Q: My target is a DUF167 domain protein from Talaromyces sect. Talaromyces: MNEVPKLLRLKSVVHKHSKTLYTLLIRCHVTPGSRGFQGIKQIHNEQVYVHVGSEPRKGEANTAVARVLSEVLGFPKSDVIIVGKQRVKIGQVTGVDIGKLSEEEYISKVRQKLVDACFGKPQE

My starting binder is a nanobody: QVQLQESGGGLVEAGGSLRLSCLGSGLFSSLDLMGWFRQAPGKEREFVASIDLGDGSTNYADSVKGRFTISRDNAKNTVYLQMSSLKPEDTAVYYCAGKDSDGSSVWGQGTQVTVSS

Predicted complex (target, then binder):
Amino acid sequence: MNEVPKLLRLKSVVHKHSKTLYTLLIRCHVTPGSRGFQGIKQIHNEQVYVHVGSEPRKGEANTAVARVLSEVLGFPKSDVIIVGKQRVKIGQVTGVDIGKLSEEEYISKVRQKLVDACFGKPQE
Amino acid sequence: QVQLQESGGGLVEAGGSLRLSCLGSGLFSSLDLMGWFRQAPGKEREFVASIDLGDGSTNYADSVKGRFTISRDNAKNTVYLQMSSLKPEDTAVYYCAGKDSDGSSVWGQGTQVTVSS
């Protein structure tokens, strides 16, 4: 594959009742076992950097990352699946309805939510 | 630690332009990401633009795309927001924010931008 990896991708999925739904793919860099900051740290090199407090054991870190993505992006946790064994993982959100937006417009809105989550709330 | 100070706000006519500056003091080089947010009276703070201080990549809110440009001058420890084609709905207090490498966030005090019709 000669394409540059992308932070966000949409793949169309046609259901048997003619409704087009998408799977949203999110490139994640995951740091497990964090004692300090937890959540979305930054977006860099077409990856969202996520720190979680869970043990580095398989499953626990993935569950924590799925929860972070679910909360930040507003998807049901059951629709969010984390795939990969290494620190670079793919978040998959199934059943996404992008409505009347183009794929690029939808990806832009998702990127904005991720960037917003990087900064947290102001002190006080 | 890093402290941020916004400047460049003021009153401008619709259709006009304004350049905001965010000067960082202290350990500015420890920041990974910088951004601008704004808050109008009675509304929630909203994201405007961000820039990755490592690779220079930018993000913009849909409401400002094509009108606002975020940029940086690392030699001056400064991030800029060039605002063009200003509209009354751009009226807000604009805040500069930074994300430190340790994951903590720092915010400026804000600068008022008022766009008259």

With each chain numbered sequentially, rather than by an antibody scheme, how does the binder sit?

A: It lies against a target strand (Ile40 to His44), a helix ending at Phe119, and the tail beyond. Binder Leu33, Phe37 and Ala97 gather around target Phe119, while binder Asp52 and Asp55 in CDR2 meet target His44. All structures and outcomes here are computed predictions, so real binding may differ.

Q: Is Asn59→Phe in the binder predicted to strengthen or weaken binding?

A: It is predicted to weaken it. Asn59 in CDR2 rests against Arg111 and Val115 on the target helix. The phenylalanine design has no reliable placement, so its contacts are unknown, though the ring may be too bulky here.

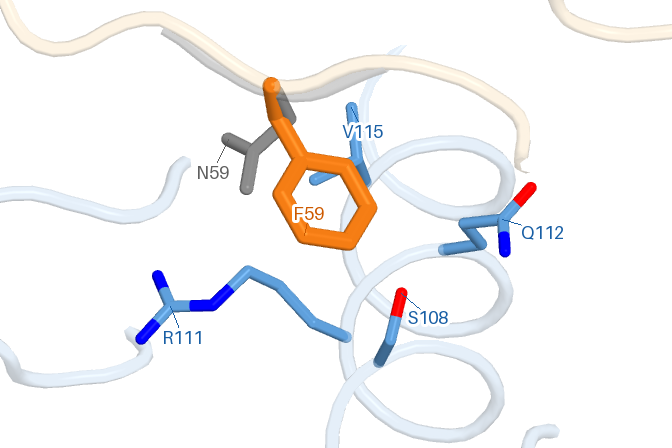
Asn59→Phe is overlaid on the earlier pose near target Arg111 and Val115, with the old side chain gray, the new one orange and target residues blue. Only one of the repeated predictions is pictured each time, with dashes for its possible hydrogen bonds; some don't hold up in repeat predictions, and the text doesn't count them.

Q: Asp55→Asn, Gly98→Pro and Gly103→Leu together: keep or toss?

A: Toss; predicted binding worsens greatly. Originally, Asp55 touches target His44, and the two CDR3 glycines graze the target, Gly98 at Phe119 and Gly103 at Phe37 and Lys41. The new design cannot be placed with confidence. Proline might distort the loop, but no single mutation can be blamed.

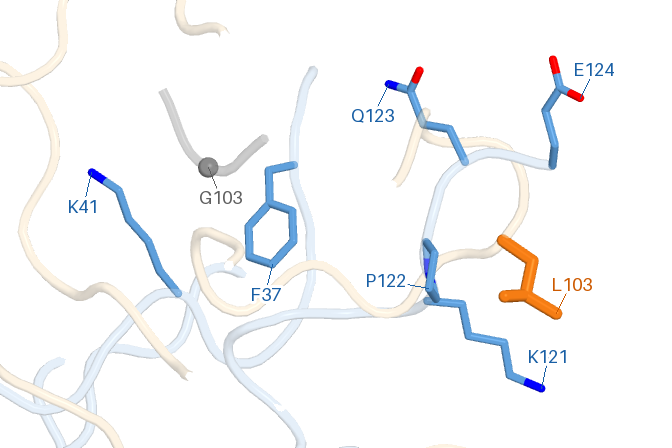
Gly103→Leu is overlaid on the earlier pose near target Phe37, Lys41 and Lys121.

Q: Should I prioritize Met34→Ile when choosing which binders to make?

A: There is no particular reason to; expected binding is about the same, and the starting design stays. Either side chain at this CDR1 position only brushes target Phe119.

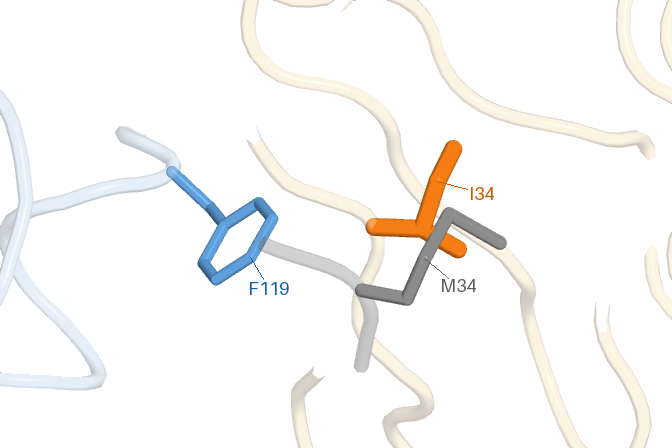
Met34→Ile is shown beside target Phe119.

Q: Should Met34→Ala with Asp52→Asn and Lys99→Arg be considered a gain-of-binding design?

A: Yes, the predicted gain is large, and it becomes the best design so far. Ala34 remains marginal to target Phe119. Position 52 trades a hydrogen bond to target His44 for one to Gln42. In CDR3, Arg99 keeps lysine's contacts with target Phe37 and Lys41 and its bond to the Cys118 backbone, adding bonds to the Ile40 and Lys41 backbones.

Arginine can donate hydrogen bonds in several directions, which may outweigh the like charge of target Lys41. Binder Ser57 and Thr58 also take over contact with target His44. With the mutations arriving together, none earns the credit alone.

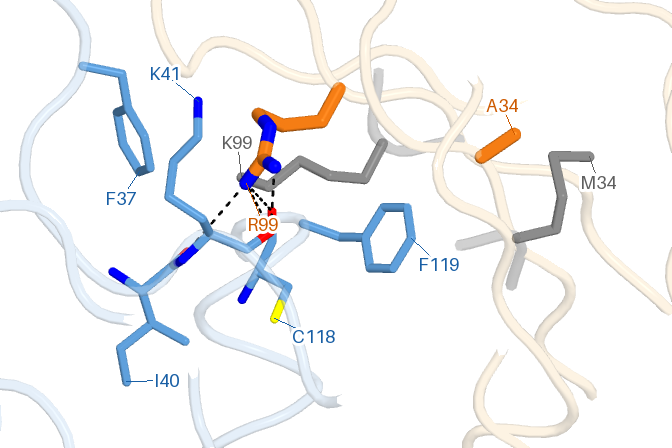
Lys99→Arg and Met34→Ala are shown with target Phe37, Ile40, Lys41, Cys118 and Phe119.

Q: On that background, does Ser104→Lys strengthen or weaken binding?

A: It is predicted to strengthen it, and is carried forward. Serine has no steady target contact, whereas lysine lies against Gln123 in the target's tail. Nearby, binder Asp100 gains a hydrogen bond to that glutamine, Ser105 pairs its backbone with target Lys121, and Arg99 meets target Phe119. The longer side chain may help hold the tail alongside CDR3.

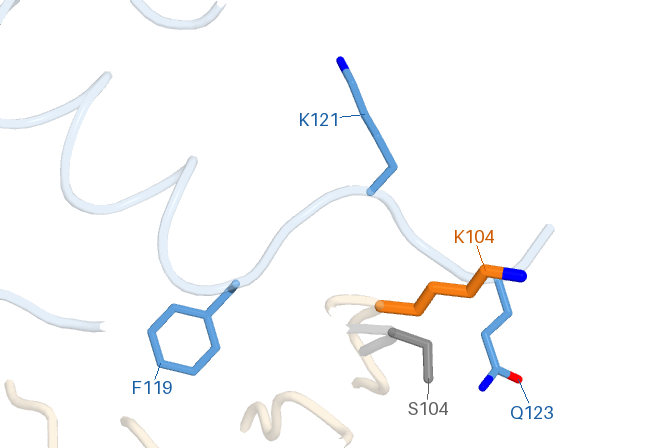
Ser104→Lys is shown with target Phe119, Lys121 and Gln123.

Q: Ala34→Gly: keep or toss, binding-wise?

A: Either; modelled binding is essentially unaffected, so alanine stays. Both residues make only glancing contact with target Phe119, suggesting that the methyl group adds little.

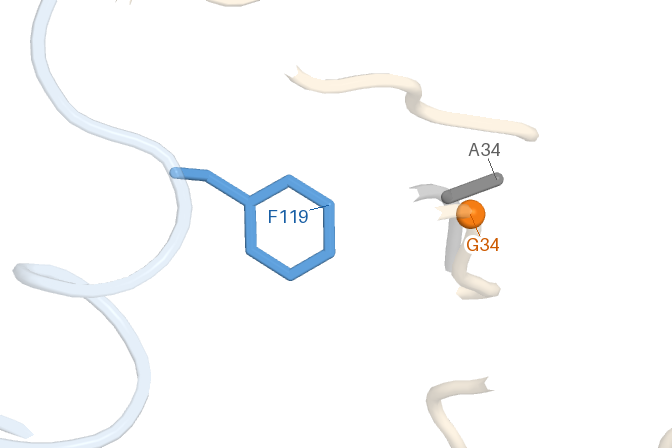
Ala34→Gly is shown beside target Phe119.

Q: Should I prioritize Leu33→Asp?

A: No, predicted binding falls sharply. Leu33 in CDR1 nestles against target Cys118 and Phe119, and with aspartate no dependable arrangement emerges. Burying a charge against those nonpolar side chains is probably costly.

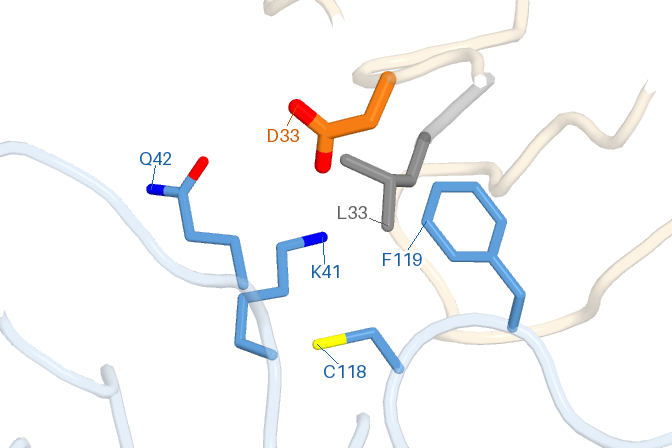
Leu33→Asp is shown with target Lys41, Gln42, Cys118 and Phe119.

Q: Does Ser105→Asp count as a gain-of-binding mutation?

A: No, a large loss is predicted. Ser105 in CDR3 touches target Phe119 and forms backbone-to-backbone hydrogen bonds with it and target Lys121. The aspartate design has no trustworthy placement. Backbones this close may leave little room for a larger, charged group.

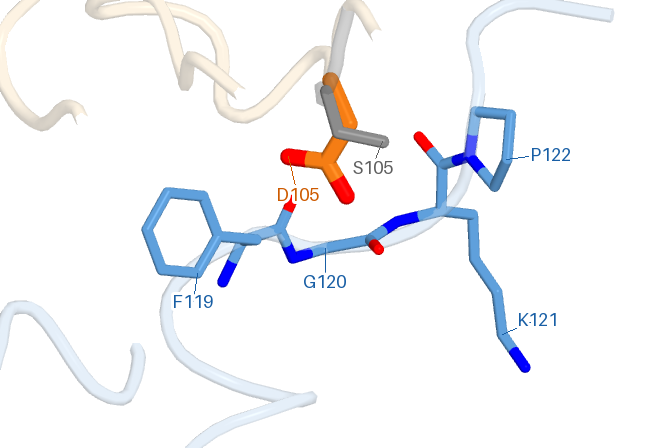
Ser105→Asp is overlaid on the earlier pose near target Phe119, Gly120 and Lys121.

Q: Do Asn52→Ser, Arg99→Ser and Gly103→Thr together strengthen or weaken binding?

A: They are predicted to weaken it greatly. Ser52 loses the hydrogen bond to target Gln42. Ser99 still reaches target Cys118 and Phe119 but lets go of Lys41, while Thr103 makes firmer contact with target Phe37. Binder Asp100 and Lys104 also release target Gln123. The lost polar contacts plausibly matter, but the mutations' effects cannot be separated.

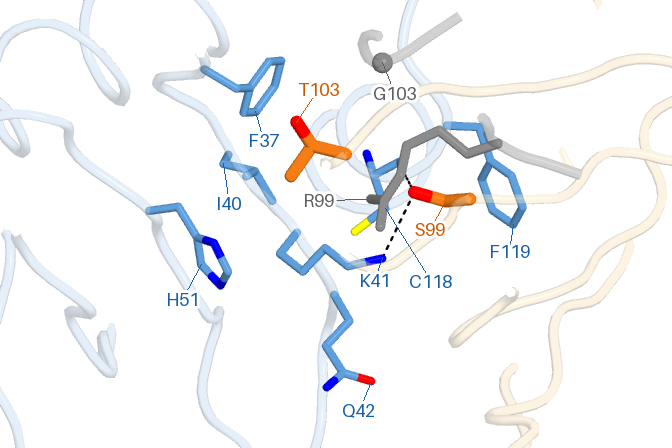
Arg99→Ser and Gly103→Thr are shown with target Phe37, Lys41, Cys118 and Phe119.

Q: Keep or toss Ser105→Ile?

A: Toss; computed binding worsens. Isoleucine still touches target Phe119, but the backbone bonds to it and Lys121 disappear. The binder shifts, gaining hydrogen bonds to target Ile43 and Ser108 while losing one to His44. The branched side chain may keep the backbones apart.

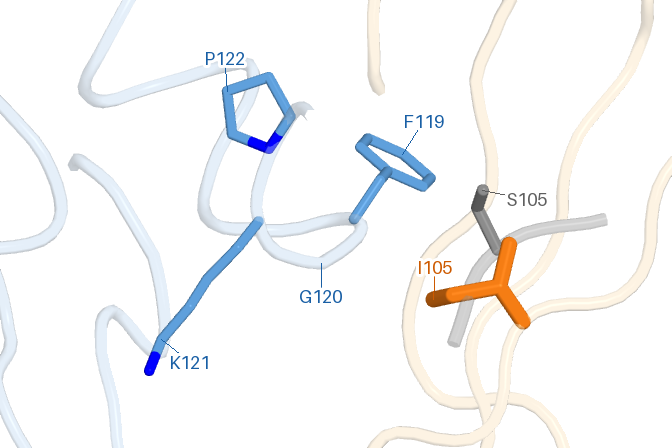
Ser105→Ile is shown with target Phe119, Gly120 and Lys121.

Q: Does Leu33→Ser deserve priority?

A: No, expected binding drops steeply. Where leucine covers target Cys118 and Phe119, serine leaves the binder without a convincing position. Since serine is neutral, charge alone cannot account for both results at this site; losing leucine's nonpolar bulk is the likelier common cause.

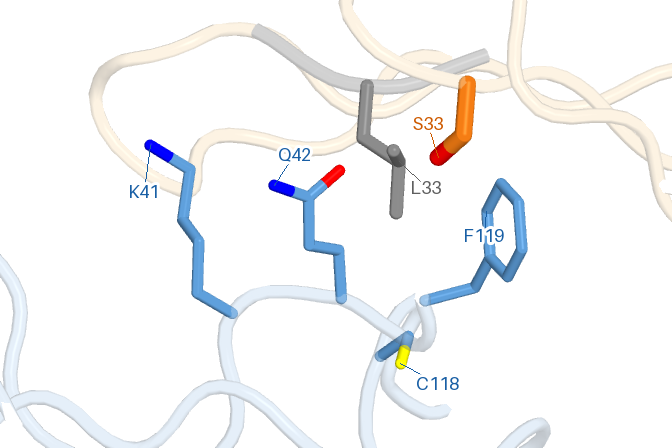
Leu33→Ser is shown with target Cys118 and Phe119.

Q: Is Ser105→Tyr a gain-of-binding mutation?

A: No, it loses heavily in predicted binding. Tyrosine spreads over target Cys118, Phe119 and Gly120 and hydrogen-bonds to the Ala117 backbone. However, serine's backbone pairing is gone, as is binder Thr58's bond to target His44. The added surface apparently does not compensate.

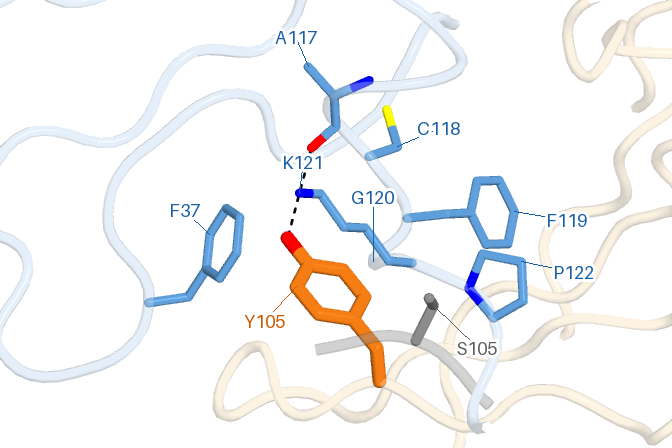
Ser105→Tyr is shown with target Ala117, Cys118, Phe119 and Gly120.

Q: Is Ala34→Tyr expected to strengthen or weaken binding?

A: It is expected to weaken it substantially. Like alanine, tyrosine scarcely reaches target Phe119, so its own contacts do not explain this. Elsewhere, binder Thr58, Arg99 and Asp100 lose contacts with target His44, Phe119 and Gln123, respectively. Perhaps the large ring disturbs the nanobody's internal packing and moves its loops.

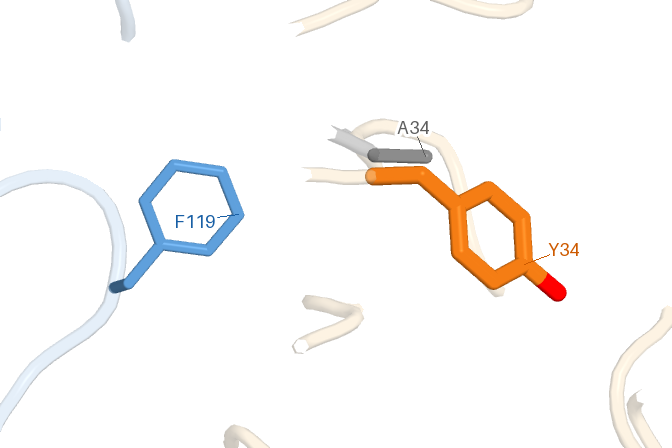
Ala34→Tyr is shown beside target Phe119.

Q: Gly103→His: keep or toss?

A: Keep; predicted binding improves, making this the best design so far. Glycine only skims the target, whereas histidine leans on target Phe37 and hydrogen-bonds to the backbones of Ile40, Ala117 and Cys118. A ring with polar nitrogens seems suited to a spot offering both an aromatic neighbor and exposed backbone. The gain comes despite binder Asn52 packing less against target Gln42, and binder Asp62 nearing the like-charged target Glu46.

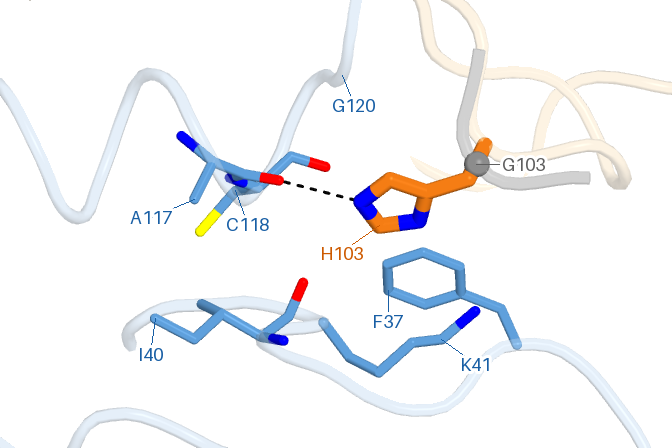
Gly103→His is shown with target Phe37, Ile40, Ala117 and Cys118.

Q: Should I prioritize adding Arg99→Phe?

A: No, modelled binding falls a long way. Arg99 lies against target Lys41 and Phe119 and bonds to the Lys41 and Cys118 backbones. With phenylalanine, the binder's placement becomes uncertain. The ring removes a possible charge repulsion but cannot donate those hydrogen bonds, which suggests that they matter more.

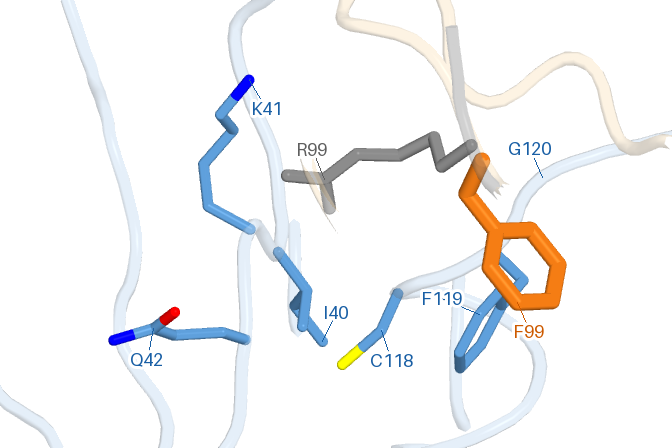
Arg99→Phe is overlaid on the earlier pose near target Lys41, Cys118 and Phe119.

Q: Should Ser105→Asn be considered a gain-of-binding mutation?

A: No, it is predicted to lose binding. In the best design so far, Ser105 pairs its backbone with target Phe119, Lys121 and Gln123, and its hydroxyl bonds to the Gly120 and Lys121 backbones. Asparagine touches and bonds to Phe119 alone. Although polar, it is probably too long for that network.

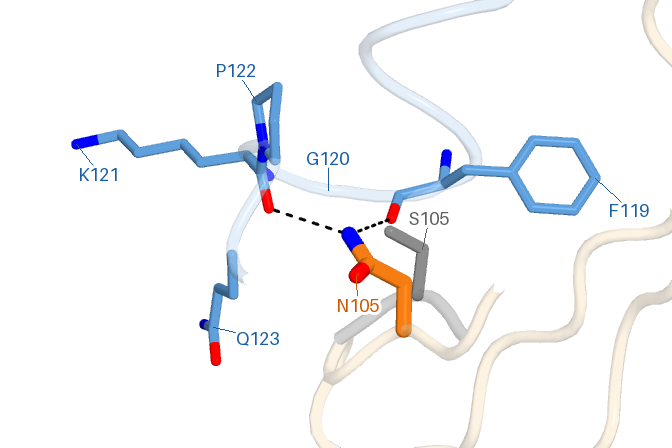
Ser105→Asn is shown with target Phe119, Gly120, Lys121 and Gln123.

Q: Does Lys104→Gln strengthen or weaken binding?

A: Neither; predicted binding stays about the same, and lysine is retained. Both rest against target Gln123, so reach seems more important here than positive charge.

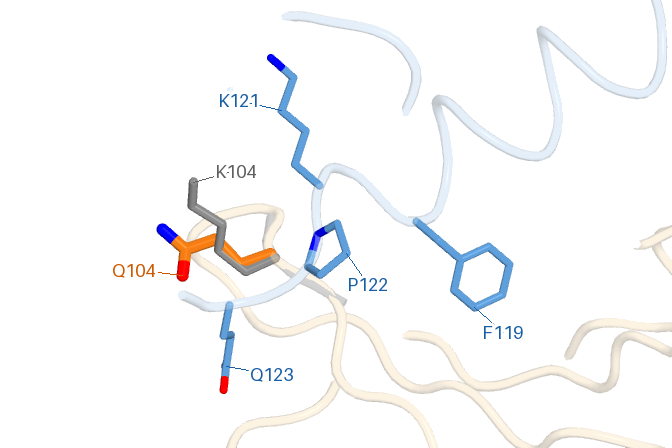
Lys104→Gln is shown with target Lys121, Pro122 and Gln123.

Q: Ser105→Leu: keep or toss?

A: Toss; computed binding is much worse. Leucine keeps contact with target Phe119 but none of serine's hydrogen bonds. Binder Phe37 also loses target Val115, and binder Ser57 loses target Gln42 and His44. Extra bulk again appears to obstruct the close backbone pairing.

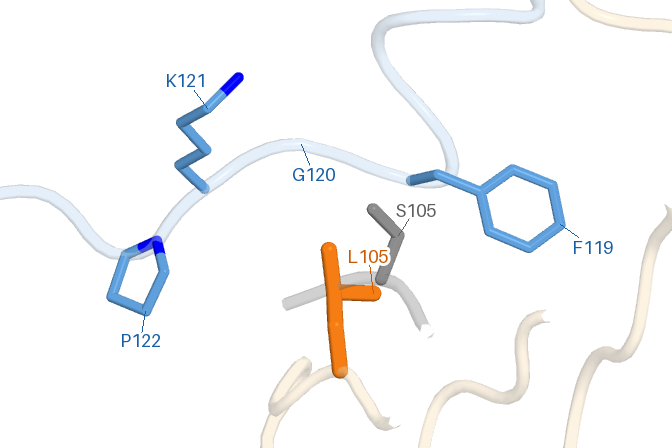
Ser105→Leu is shown with target Phe119, Gly120 and Lys121.

Q: Which design is best overall?

A: The predictions favor this one: QVQLQESGGGLVEAGGSLRLSCLGSGLFSSLDLAGWFRQAPGKEREFVASINLGDGSTNYADSVKGRFTISRDNAKNTVYLQMSSLKPEDTAVYYCAGRDSDHKSVWGQGTQVTVSS

It carries Met34→Ala, Asp52→Asn, Lys99→Arg, Gly103→His and Ser104→Lys. It is predicted to bind far better than the starting design, and its interface is modelled with confidence.

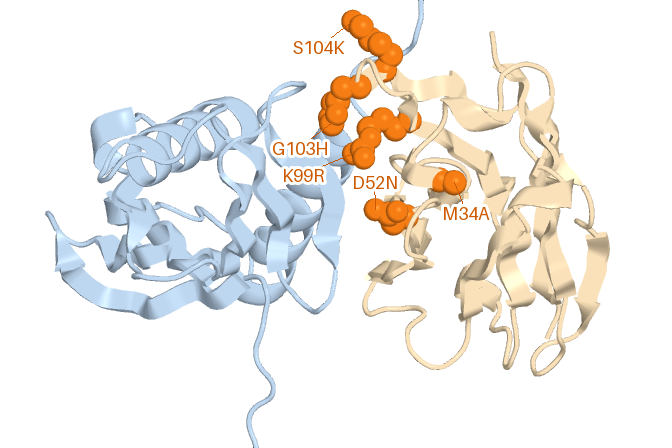
The final complex is shown with the target pale blue, the binder pale orange and the mutated side chains as orange spheres.

Q: What does this target want from a binder?

A: The predictions favor nonpolar cover for target Phe119, supplied by binder Leu33, Phe37 and Ala97, surrounded by hydrogen bonds to the target's backbone. In CDR3, that means a long donor such as arginine at 99, a polar ring such as histidine at 103, and a small serine at 105. Lysine or glutamine at 104 reaches the target's tail.

Along the target strand, binder Asn52, Ser57 and Thr58 provide polar contacts, and binder Asp32 and Lys65 form salt bridges with target Lys41 and the nearby Glu46, though their individual worth is untested.

The predictions disfavor small polar or acidic residues at binder position 33, phenylalanine at 59 or 99, and tyrosine at the otherwise tolerant 34. They also disfavor every larger replacement tried for Ser105, whether charged, polar or nonpolar.